The target was an AprI/Inh family metalloprotease inhibitor from Microvirga.

Target sequence: MISKDDPGPPAPSAGPAHESPPGVFTAPKRASSFAGSWRATDSKGVSCTIHLSSVSSLDLYKASISKCASESLRNVNTWSFSPDRIVLFSRGSEIAQLSGTEASLRGTLGTSGLALTMTR

Starting antibody Fv, numbered sequentially along each chain: VH: EVHLVESGGALVKPGGSLKLSCAASGFPIKTLSMSWVRQTPDKRLEWVATIIGSAGRIYYPDSVKGQFTISRDNAKNTLYLQMSSLKSEDTAMYYCSISDSYVKDYWGQGTSVTVSS VL: DVLMTQTPLSLPVSLGDQASISCKSSQSLVDSDGGTWFEWYLQKPGQSPKLLVYKVSDRASGVPDRFSGSGSGTDFTLKISRVEAEDLGTYYCFQYQLSNQAFGGGTKLEIK

All structures and effects on binding reported here came from computation rather than experiment.

The first variant, VH Y59S, replaced a CDR-H2 tyrosine that lay against target L58. The predicted effect was unfavorable for binding. The serine kept no steady contact, and although VL Q97 gained a hydrogen bond to target S57, VL Y96 and VL L98 lost contacts with target R91 and L60. The large ring probably helped seat this edge of the interface.

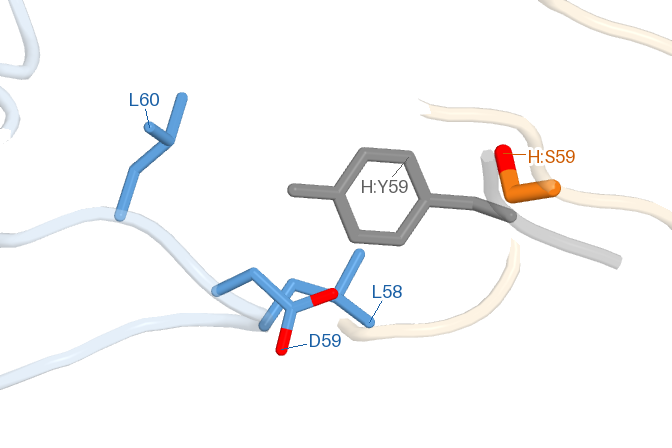
VH Y59S near target L58, D59 and L60, with the old side chain in gray, the new one in orange and target residues in blue. The close-ups each come from a single predicted structure, whose polar contacts are dashed; the text counts only contacts that most of the models share.

VH S33P replaced a CDR-H1 serine that touched target G92 and hydrogen-bonded to target S93 and the R91 backbone. The modelled change was strongly destabilizing for binding. No reliable pose emerged, but proline lacks both a hydroxyl and a backbone NH, and plausibly could not sustain those bonds.

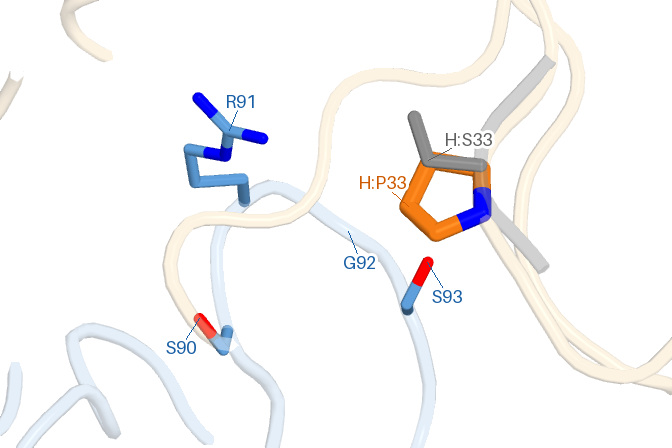
VH S33P laid onto the earlier pose, beside target S90, R91, G92 and S93.

VH T31H altered a CDR-H1 residue that rested on target E94 and shared a backbone hydrogen bond with it. This variant was predicted to be less able to bind. Histidine kept both contacts and added another bond to E94, while VH Y59 lost touch with target L58. The local contacts did not explain the decline.

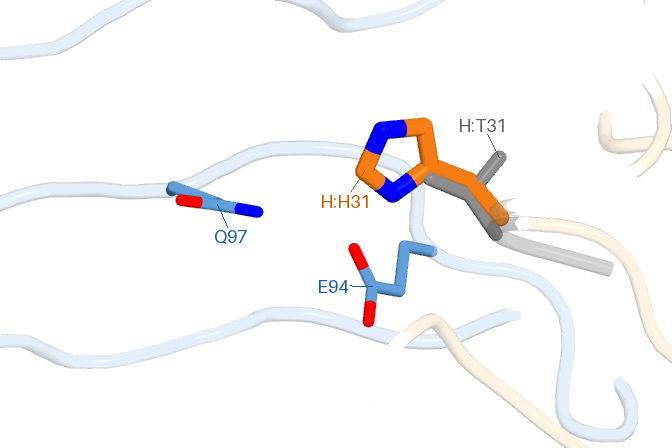
VH T31H beside target E94 and Q97.

VL Y96F removed the hydroxyl from a CDR-L3 tyrosine that packed against target R91 and bonded to its backbone. Relative to the current lead, the computed association was essentially unaltered. The ring stayed on R91 without the bond, suggesting that the hydroxyl was dispensable. Elsewhere, VH Y59 gained a bond to target D59 and VL K55 lost one to target R74.

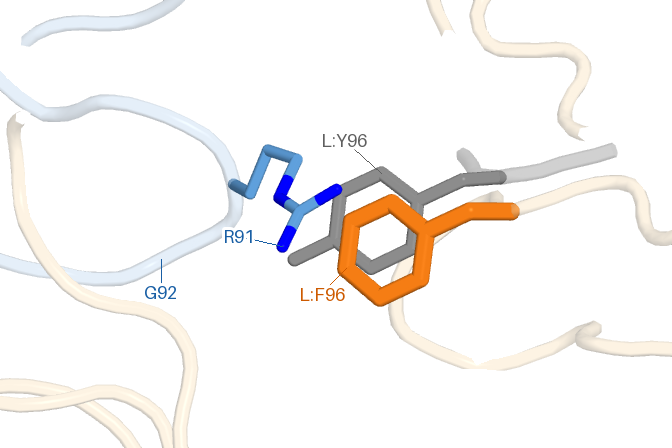
VL Y96F beside target R91 and G92.

VH I52V shortened a CDR-H2 side chain that contacted target L60 and G92. The modelled effect on binding was unfavorable. Valine retained only G92, apparently being too short to make the hydrophobic contact with L60.

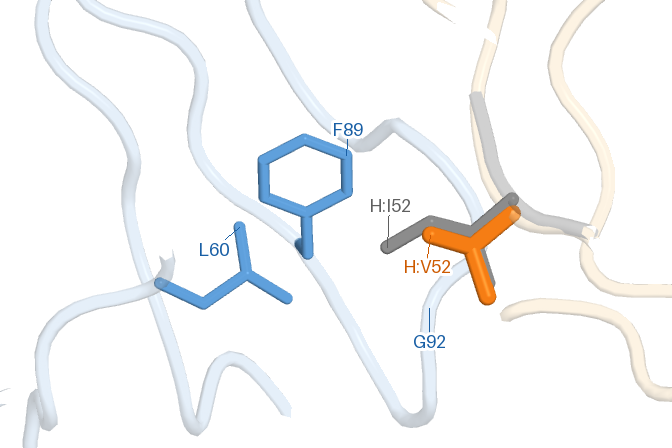
VH I52V near target L60, F89 and G92.

VH I52L kept the size of that same isoleucine but moved its branch point. This was predicted to destabilize binding. Leucine also missed target L60, and VH S54 lost its backbone bond to target E94, though VH R57 picked up target D59. Shape therefore seemed to matter here as well as size.

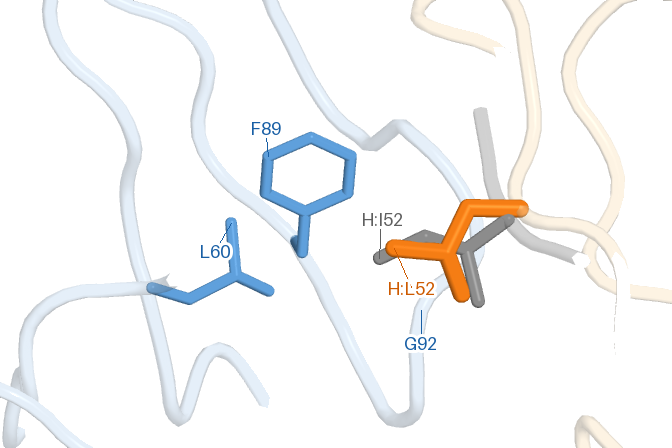
VH I52L near target L60, F89 and G92.

The next variant combined VH Y102L in CDR-H3 with VL D33L in CDR-L1. The tyrosine had only grazed target S72 and T111, and the aspartate target A63 and S64. The pair was expected to leave the antibody better able to bind, and became the current lead. VH L102 met target E71, while VL L33 settled against target H51, S53, K62, A63 and S64. Leucine probably covered that patch more readily than a carboxylate, which is costly to bury, but neither replacement was tried alone.

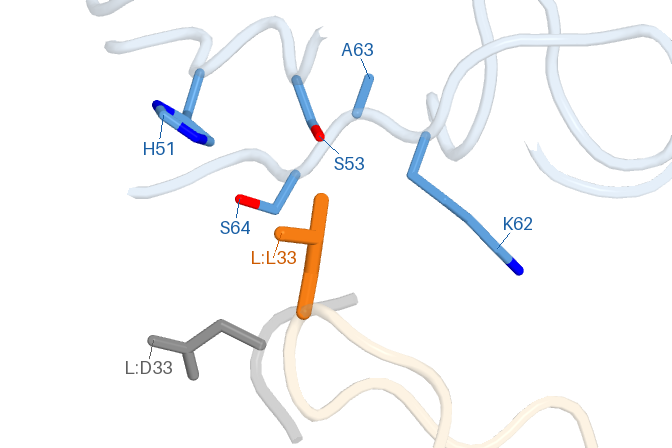
VL D33L by target H51, S53, K62, A63 and S64, with the old binder laid onto the new pose.

VH R57Y replaced a CDR-H2 arginine that leaned on target L60. It strengthened the predicted association and was carried forward. Tyrosine contacted both target D59 and L60, VH I52 gained packing against L60, and VH Y59 bonded to D59. A broad, rigid ring likely fitted this loop better than a flexible charged chain.

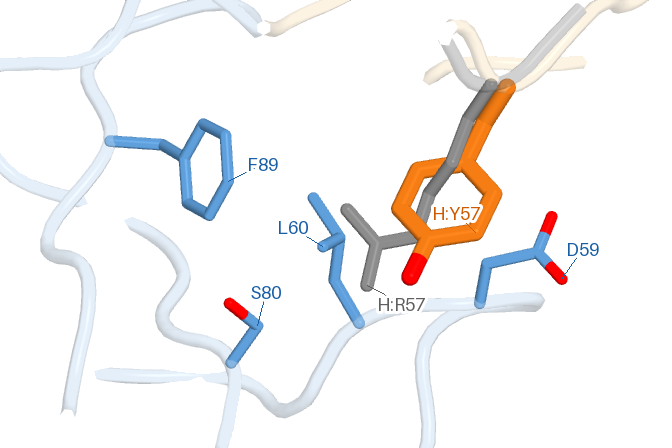
VH R57Y near target D59, L60, S80 and F89.

VH Y57H, at the tyrosine spanning target D59 and L60, was paired with VH S99H, at a CDR-H3 serine whose backbone bonded to target S93. The computed effect was unfavorable for binding. VH H99 kept that bond and added contact with target R91, but VH H57 reached only D59. Losing L60 may have been the cost, though the two effects could not be separated.

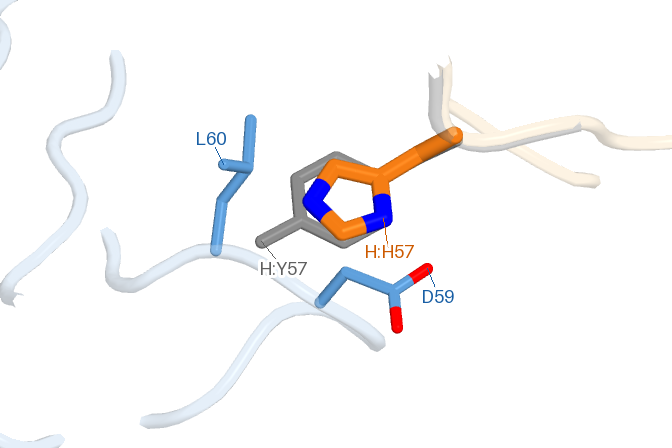
VH Y57H beside target D59 and L60.

VH D105H and VL L98Y together replaced a CDR-H3 aspartate salt-bridged to target R91 and a CDR-L3 leucine touching target L60. The prediction was roughly neutral for binding, so the current lead stood. Histidine still bonded to R91 and packed against it, the tyrosine found no stable partner, and VH G53 gained a backbone bond with target G92. Gains and losses may have cancelled.

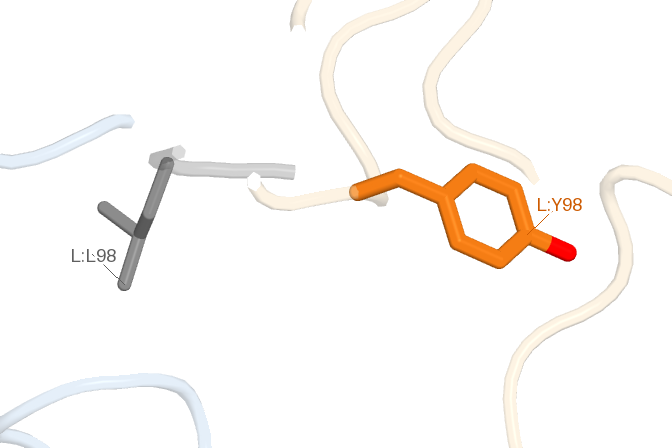
VL L98Y, with the old binder laid onto the new pose and no target residue close enough to draw.

VL S99G removed a CDR-L3 side chain that, in the current lead, only brushed target L58. The model left this variant better able to bind, and it was retained. Glycine made no more contact than serine, but VH S33 now packed against target S93 and VH G53 formed a backbone bond with target G92. The benefit was probably indirect, with a more flexible loop letting VH settle closer.

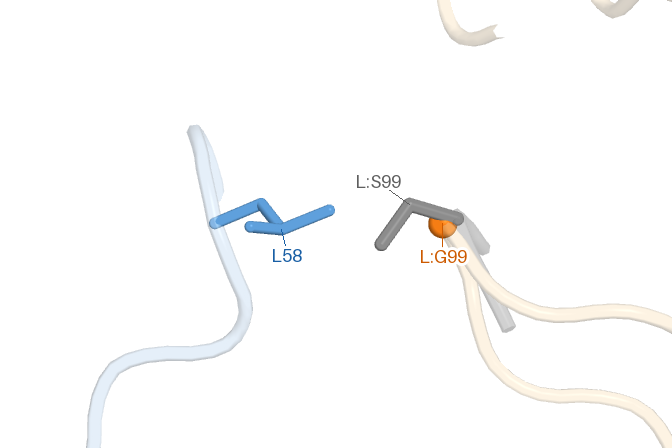
VL S99G near target L58.

VH S33G was combined with the reversion VH Y57R. The serine had engaged target R91, G92 and S93, and the tyrosine target D59 and L60. Relative to the current lead, the predicted association weakened. Glycine made backbone bonds with G92 and S93 but lost the bond to R91, while arginine touched only L60. Arginine had already ranked below tyrosine there, so the glycine's own effect remained unknown.

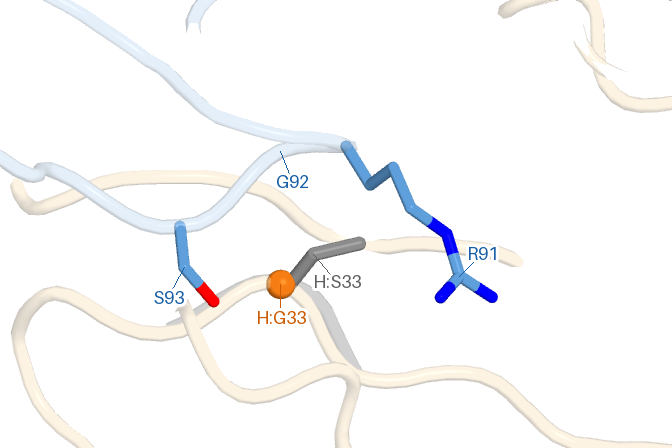
VH S33G beside target R91, G92 and S93.

VH Y57V put a small branched side chain in place of the ring lying across target D59 and L60. The expected effect on binding was unfavorable. Like histidine, valine contacted only D59, supporting the inference that this position needed to cover both residues.

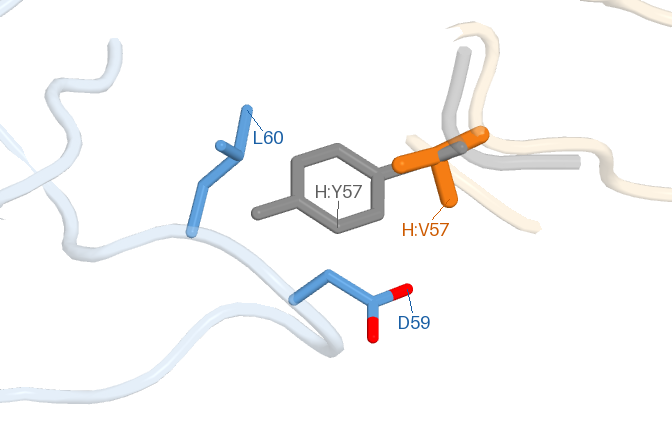
VH Y57V beside target D59 and L60.

VH S101I enlarged a CDR-H3 serine that touched target I95. It was computed to be about neutral for binding and was not kept. Isoleucine made no lasting contact despite the hydrophobic neighbor, suggesting that this position contributed little.

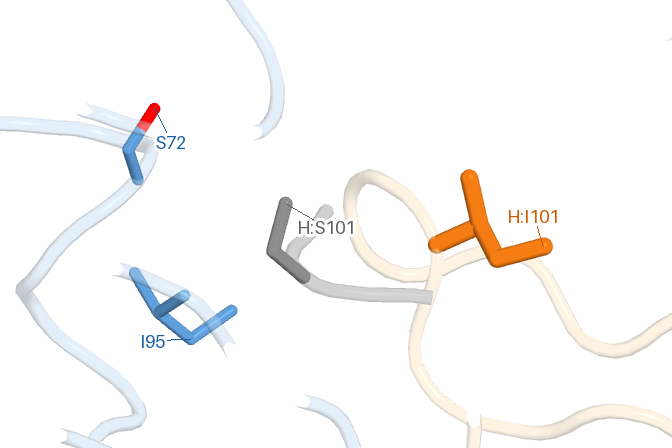
VH S101I near target S72 and I95.

The best design carried VH R57Y, VH Y102L, VL D33L and VL S99G. Its interface was modelled with confidence, and its predicted binding was far better than that of the starting antibody.

Final sequence: VH: EVHLVESGGALVKPGGSLKLSCAASGFPIKTLSMSWVRQTPDKRLEWVATIIGSAGYIYYPDSVKGQFTISRDNAKNTLYLQMSSLKSEDTAMYYCSISDSLVKDYWGQGTSVTVSS VL: DVLMTQTPLSLPVSLGDQASISCKSSQSLVDSLGGTWFEWYLQKPGQSPKLLVYKVSDRASGVPDRFSGSGSGTDFTLKISRVEAEDLGTYYCFQYQLGNQAFGGGTKLEIK

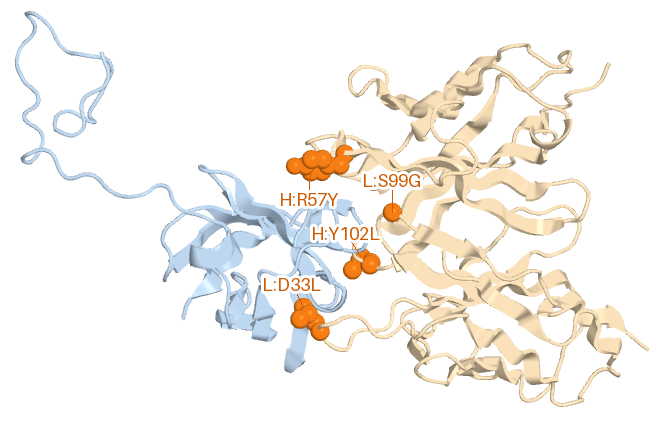
The final complex, with the target in pale blue, the binder in pale orange and side chains that differ from the start as orange spheres.

Overall, the predictions favored a hydrogen-bonded core along target R91 to E94, supplied by VH T31, S33, G53, S54 and S99. Target R91 also formed a salt bridge with VL E39 and lay against VL Y96, where either tyrosine or phenylalanine served. Beside this core, the target loop from L58 to L60 favored close packing by VH I52 and tyrosines at VH 57 and 59, with glycine nearby at VL 99.

Leucines at VL 33, facing the target patch around H51 and A63, and VH 102, facing target E71 and S72, were favored as a pair. Target R74 and N75 had polar partners in VL Y54, K55 and D58, which were never varied. The predictions argued most strongly against proline at VH 33, and also against histidine at VH 31, valine or leucine at VH 52, and small side chains at VH 57 or 59.